A minibinder for an ABM domain-containing protein

The surface our binder covers is made of helices, strands and loops, with aromatic and aliphatic side chains lying among charged ones. It belongs to an ABM domain-containing protein from Bacillaceae.

Here is the target: MTAHFTSGTTEFLRQLKAKEQAKIWVFEGPEGALAYTEEPNAANFTTPRTYERVTGTGDLPEEGYIAINNIPVTDEGRPIFEDVFKRRAGKIDQTPGFKALRVLRPKSGNTYLVLTAWESKQHFEDWKKSEAFQHAHKKDSNQPKKPPFSAGPAYVTTYQIDVEE

And here is the starting binder, 70 residues in three helices: GEEPSEEEEEEFERLKEEFFEMLDEYMANGGNDPELFLQQLKLLQFMMEQFPGFEGEVFMLLMRMLFFNQ

This is the structural model for those sequences.
Amino acid sequence: MTAHFTSGTTEFLRQLKAKEQAKIWVFEGPEGALAYTEEPNAANFTTPRTYERVTGTGDLPEEGYIAINNIPVTDEGRPIFEDVFKRRAGKIDQTPGFKALRVLRPKSGNTYLVLTAWESKQHFEDWKKSEAFQHAHKKDSNQPKKPPFSAGPAYVTTYQIDVEE
Amino acid sequence: GEEPSEEEEEEFERLKEEFFEMLDEYMANGGNDPELFLQQLKLLQFMMEQFPGFEGEVFMLLMRMLFFNQ
Repeated sequence: MTAHFTSGTTEFLRQLKAKEQAKIWVFEGPEGALAYTEEPNAANFTTPRTYERVTGTGDLPEEGYIAINNIPVTDEGRPIFEDVFKRRAGKIDQTPGFKALRVLRPKSGNTYLVLTAWESKQHFEDWKKSEAFQHAHKKDSNQPKKPPFSAGPAYVTTYQIDVEE
Repeated sequence: GEEPSEEEEEEFERLKEEFFEMLDEYMANGGNDPELFLQQLKLLQFMMEQFPGFEGEVFMLLMRMLFFNQ
């Protein structure tokens, strides 16, 4: 199973989605828009970035919020990274507003994508603020809320699913 | 699934604390230490193998590791 992305203006990607028979989502974010498809062929994307699905659950919704974690993984780490996701128990599936997970292996380079789909941005933000995410903050007691910003190798990008009309 | 014993629950909590100590170190290095990331993955994998009743909790620790950098 494959997944494909291409970048473009929202208008261009809407036109691509409208003319292709393949199922295409358009993700709109602060730094631009992406078209996304899970069809075997890249749905005639001009410069596709292609991934293999390692694992996943749920169905991407017609509308909602997308968070993609971009994670460089060393060669030694790749089988371990994939194994821990394949052992997944369904606890995130029980999270309010969770819709889908996709763990995507790059065909070139070393950056995996962990894509999550949510009913809304607030559901994603609420999940991030759960007690599980707050453990390190409580342990450090009286620390500033914001961790020190650093340019790490991993980063998260976020999008709204574009709704036609 | 299996109900965890009190002893299993205590050991799992000790390993969780170890994981958060490693995560704190990883974050203190700016989230840019691939060897420490690999060690965290190995700890998570070990916890899943040893504590099948806690796989859901370990998965959420994995998700925390991935999204906490942001």

Every structure and outcome I describe is a computed estimate, presumably reasonable, but never measured. All edits are in the binder, and each mutant builds on the best design so far.

Introduced into the starting design, F67L produces no net change in predicted binding. In helix 3, the phenylalanine lies against target A67, N69, F124, W127 and V156. Leucine keeps only W127 of these, but picks up target K128 and E131, which may compensate.

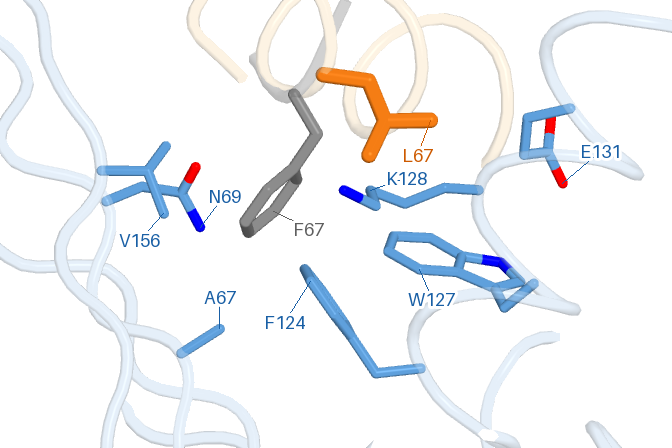
F67L near target A67, N69, F124 and W127, with the old side chain gray, the new one orange and target residues blue. Dashes in these pictures mark polar contacts in a single prediction; some don't hold up in repeat predictions, and the text doesn't count them.

If the binder acquires F67H instead, the complex is expected to be about as stable as before. Histidine lets go of the target's strands but meets its F124, W127 and K128, so a smaller, more polar ring seems tolerable.

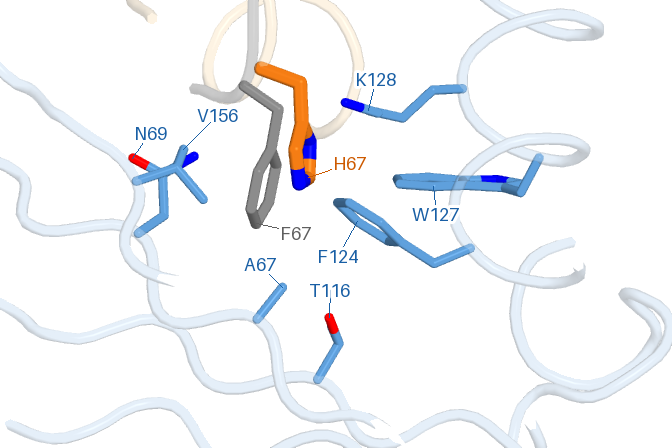
F67H beside target F124, W127 and K128.

G30S with L66Y weakens predicted binding. The loop serine makes a backbone hydrogen bond with target G152. The tyrosine still meets target I71 and F85, but the backbone bond to target N69 disappears. A hydroxyl may sit badly in this greasy patch, though either edit could be responsible.

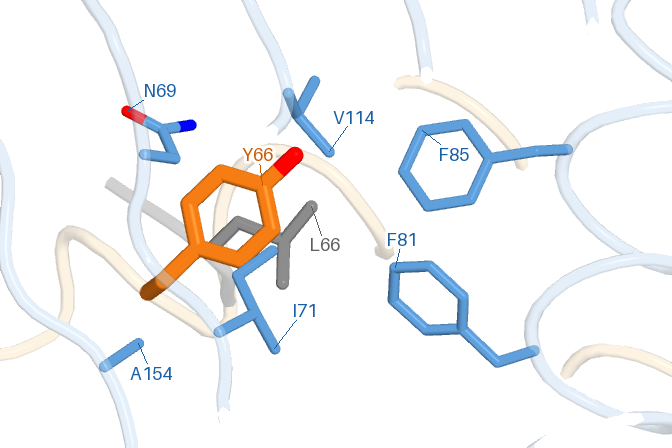
L66Y among target N69, I71, F81 and F85.

Now K42D: modelled binding deteriorates. The lysine, in helix 2, forms a salt bridge with target E76 and rests on target I80. Aspartate loses the bridge and hardly reaches I80, so both charge and length probably matter.

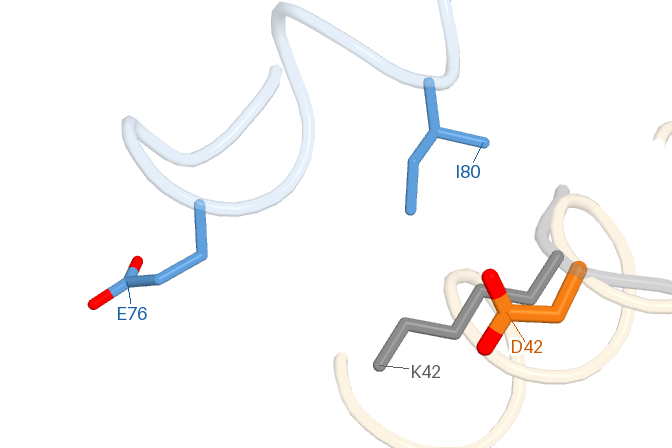
K42D with target E76 and I80.

For the binder carrying F20I, predicted association is on par with the best design so far. Both side chains reach from helix 1 to target H135, a contact that apparently needs no aromatic ring.

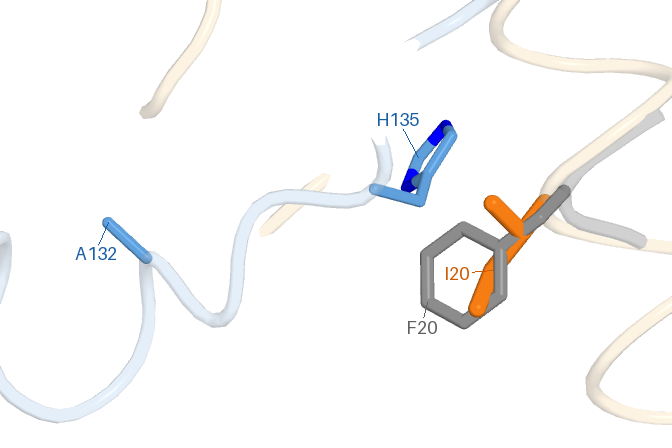
F20I next to target A132 and H135.

Introduced together, E21R, L66F and N69S produce no net change in computed binding. The phenylalanine keeps the backbone bond to target N69 and adds target F81 to its neighbors, with no evident benefit. Binder positions 21 and 69 make no lasting contact before or after.

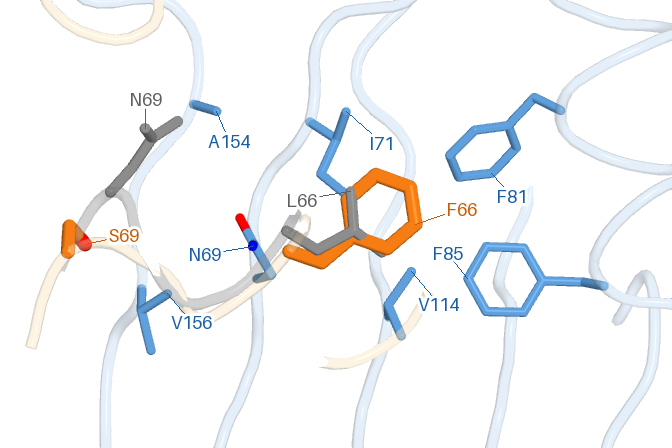
Binder edits L66F and N69S with target N69, I71, F81 and F85.

Give the binder L41Y and K42N, and the complex is predicted to be far less stable. The old residues held target F81, E76 and I80. The mutant cannot be placed reliably, so I can only suggest that a bulky tyrosine and a missing positive charge unseat helix 2.

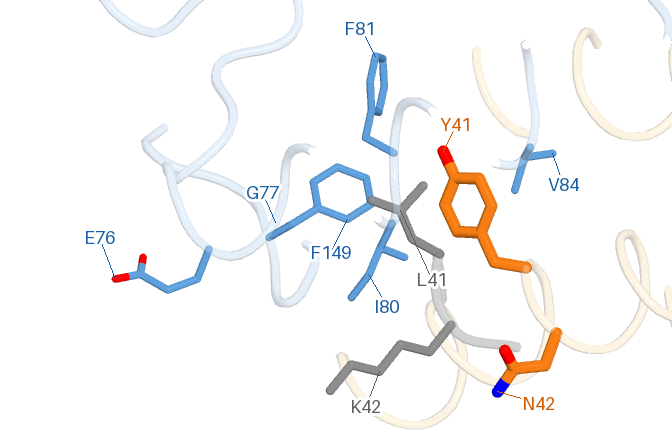
L41Y and K42N near target E76, I80 and F81.

M48F improves predicted binding, and we carry it forward. Both side chains lie on target V84 and R87, so the list of neighbors doesn't explain the gain. A rigid ring may simply fit this part of helix 2 more snugly.

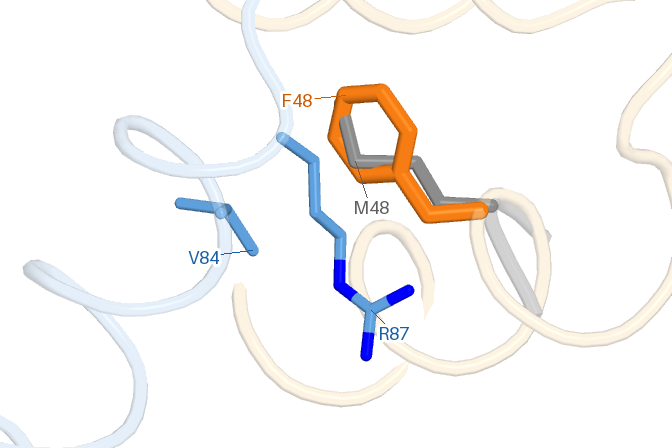
M48F against target V84 and R87.

Next, N32G with F68W: computed binding holds steady. Glycine gives up most of the asparagine's contact with target G152 and P153. Tryptophan leaves target W127, K128 and E131 and only grazes F133. These binder loop contacts look dispensable.

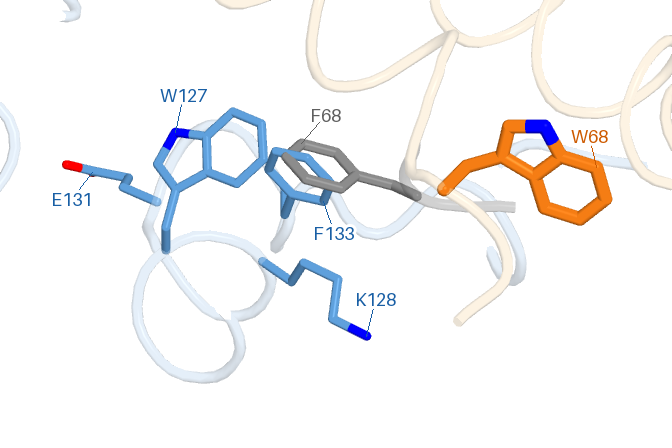
F68W with target W127, K128, E131 and F133.

With E57W and F68E, the modelled association matches the best design so far. The tryptophan gains target A132, while the glutamate abandons the phenylalanine's packing around target W127. A gain and a loss may cancel, or neither may matter much.

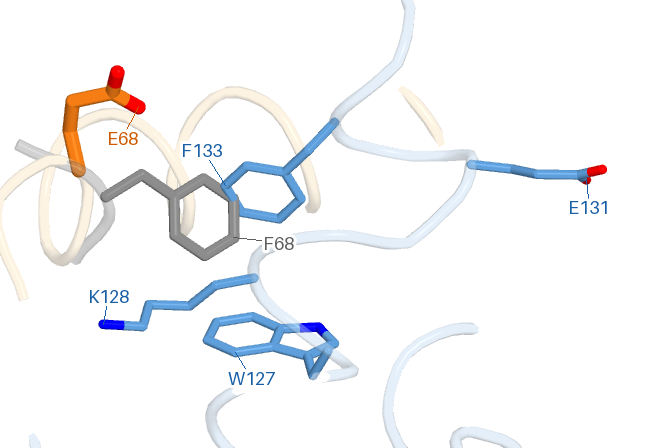
F68E with target W127, K128, E131 and F133.

Adding F37M, F48Q and G56Y leaves predicted binding about where it was. Methionine keeps target I71 but loses F81. Glutamine retains target V84 and R87 and hydrogen bonds to the V84 backbone. Tyrosine spreads over target A89, K91 and I92 and bonds to T95. These new contacts might offset the removal of two phenylalanines.

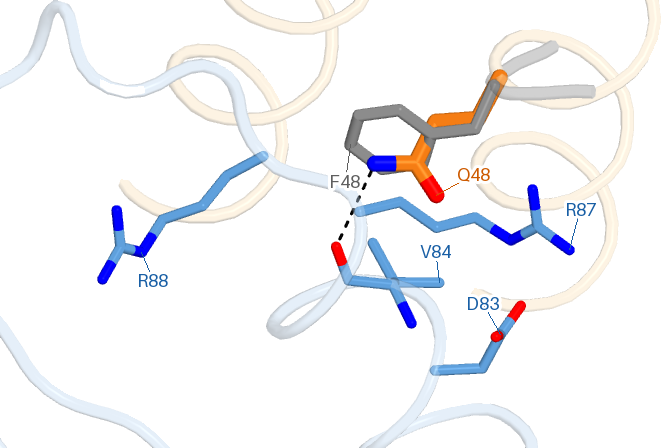
F48Q among target D83, V84, R87 and R88.

Suppose the binder takes F48M, E49Q and F68W: the complex is expected to stay about as stable. Glutamine loses the salt bridge to target R87, but also removes a negative charge near target D83. Methionine touches target V84, R87 and R88, and tryptophan moves to target A136. Since methionine alone was poorer at 48, the other edits may compensate.

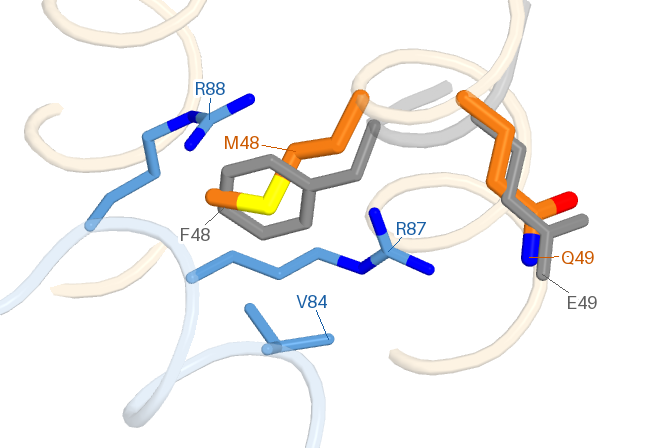
F48M and E49Q beside target V84, R87 and R88.

R64N with F68N has no appreciable effect on predicted binding. Binder N64 keeps the arginine's hydrogen bond to the target E131 backbone, while losing target A132 and H135. Binder N68 finds no steady partner, again suggesting that this position contributes little.

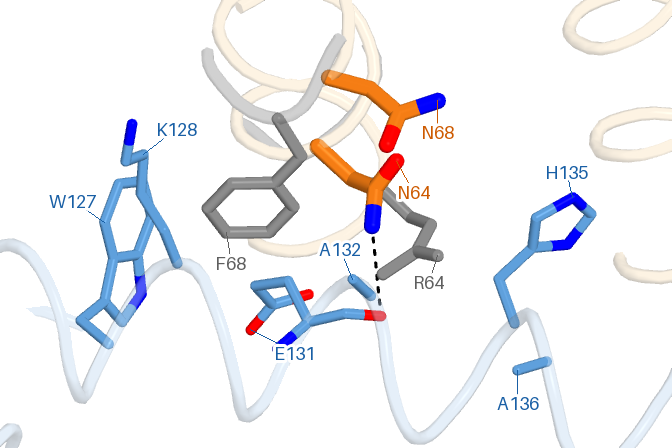
R64N and F68N near target W127, E131, A132 and H135.

Then K16F with L41V: computed binding deteriorates sharply, and no trustworthy arrangement of the complex emerges. The lysine sat near target K138, a repulsion we might expect to do without, while the leucine rested on target F81. I suspect valine is too short, since the other mutant at 41 also fared very badly, but neither isolates that position.

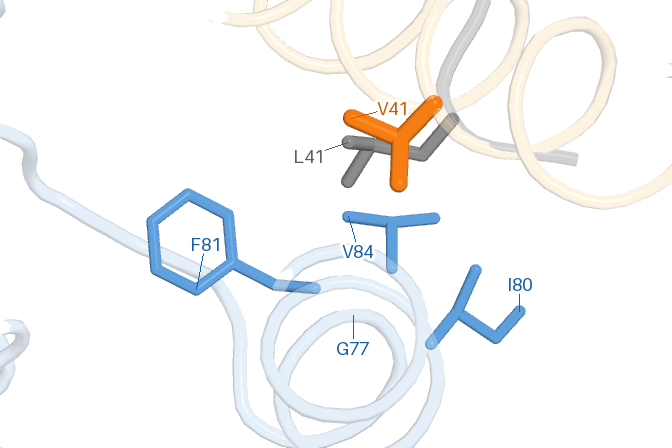
L41V with target G77, I80, F81 and V84.

For the binder carrying G56D and F67W, predicted association is favored over the best design so far, and both edits stay. Aspartate settles against target A89 and K91, which glycine scarcely reached, and hydrogen bonds to the K91 backbone. The larger tryptophan ring still spans target A67, N69, W127 and V156, adding I68 and F124 while losing T116. Either edit could supply the gain.

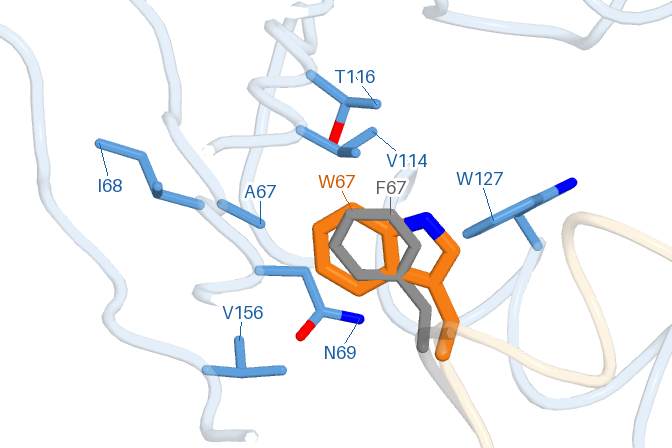
F67W among target A67, I68, N69, V114, W127 and V156.

Introduced into that design, F20M, M60E and F68W produce a gain in predicted binding, so we keep all three. Methionine preserves the contact with target H135. Glutamate puts a like charge beside target E131, where the old side chain packed, and tryptophan loses target K128 and E131. These contacts don't explain the improvement.

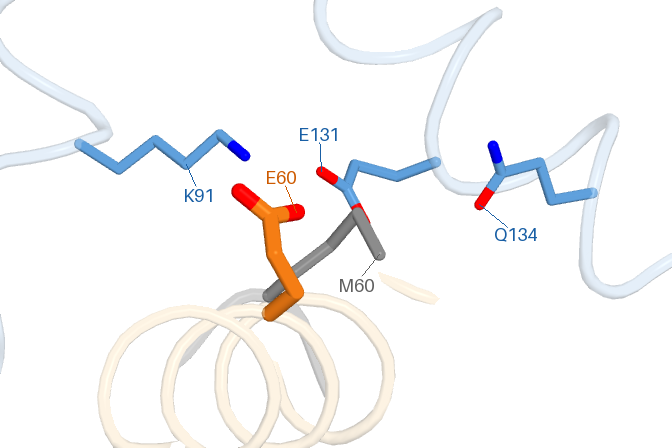
M60E near target K91, E131 and Q134.

If the binder now acquires L66Y and W67L, the complex is expected to be far less stable. Tyrosine shifts from target I71, F81 and F85 toward V114 and W127, and the backbone bond to target N69 is lost again. Leucine retains target W127 but leaves the strands. Because leucine was tolerated at 67 earlier, tyrosine is a likely culprit, though losing tryptophan may add to the cost.

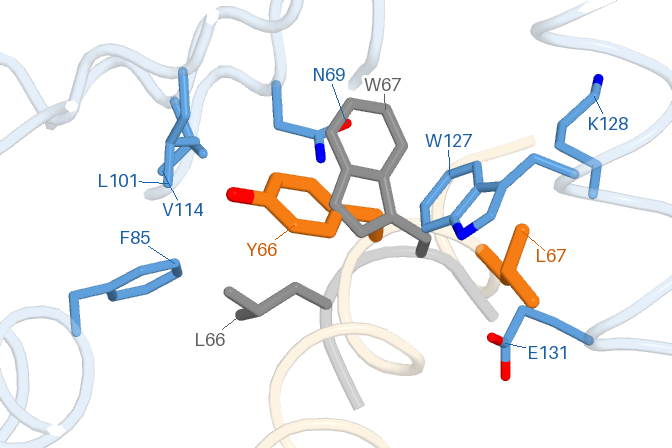
L66Y and W67L with target N69, F85, V114, W127 and K128.

Together, E17A, Q45R and E55A weaken modelled binding. The two glutamates had little or no contact with the target. Arginine stays on target I80 but loses the glutamine's hydrogen bond to target D83, despite its complementary charge. Geometry may count for more than charge here, although the alanines could contribute.

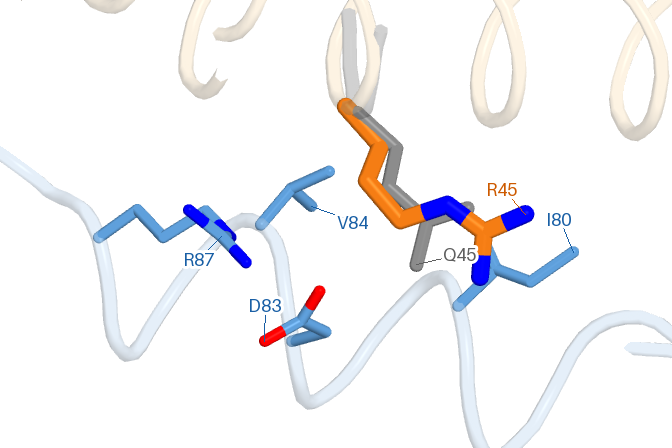
Q45R beside target I80, D83, V84 and R87.

And G30V: predicted binding falls below the best design so far. Valine touches target P147 but gives up the glycine's backbone hydrogen bond with target G152. Its branched side chain probably restricts the shape of the loop.

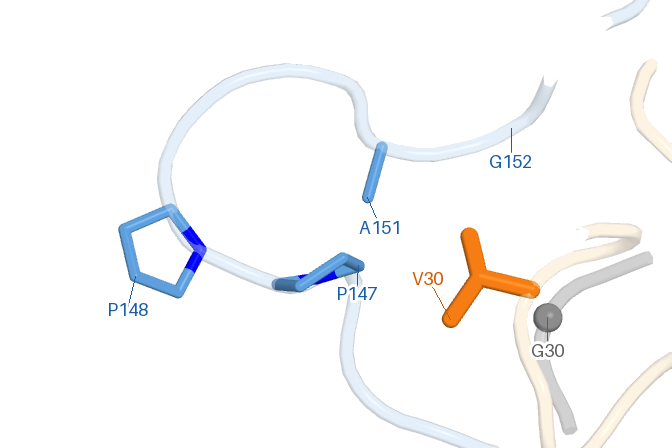
G30V near target P147, P148, A151 and G152.

The overall best design carries F20M, M48F, G56D, M60E, F67W and F68W, and is predicted to bind far better than the start, with a confidently modelled interface.

Its sequence is: GEEPSEEEEEEFERLKEEFMEMLDEYMANGGNDPELFLQQLKLLQFMFEQFPGFEDEVFELLMRMLWWNQ

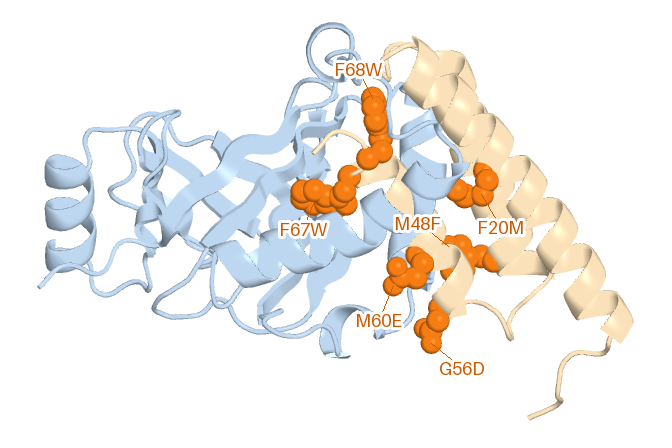
The final complex, with the target pale blue, the binder pale orange and side chains that differ from the start as orange spheres.

So what does this target want? Along helix 2, the predictions favor leucine at 41 against target F81, lysine at 42 for target E76, glutamine at 45 for target D83, and phenylalanine at 48 over target V84 and R87. Of these, only 42 and 48 were tested alone.

Along helix 3, they favor leucine or phenylalanine at 66, covering target I71 and F85 with the backbone bond to target N69 intact. They also favor tryptophan at 67, between the target's strands and its W127, together with aspartate at 56 by target K91. Binder M20, E60 and W68 are supported only as a group, and positions 20 and 68 otherwise seem permissive.

The predictions argue against aspartate at 42 and valine in place of the loop glycine at 30. On the less direct evidence of combined edits, they also discourage tyrosine or valine at 41, arginine at 45 and tyrosine at 66.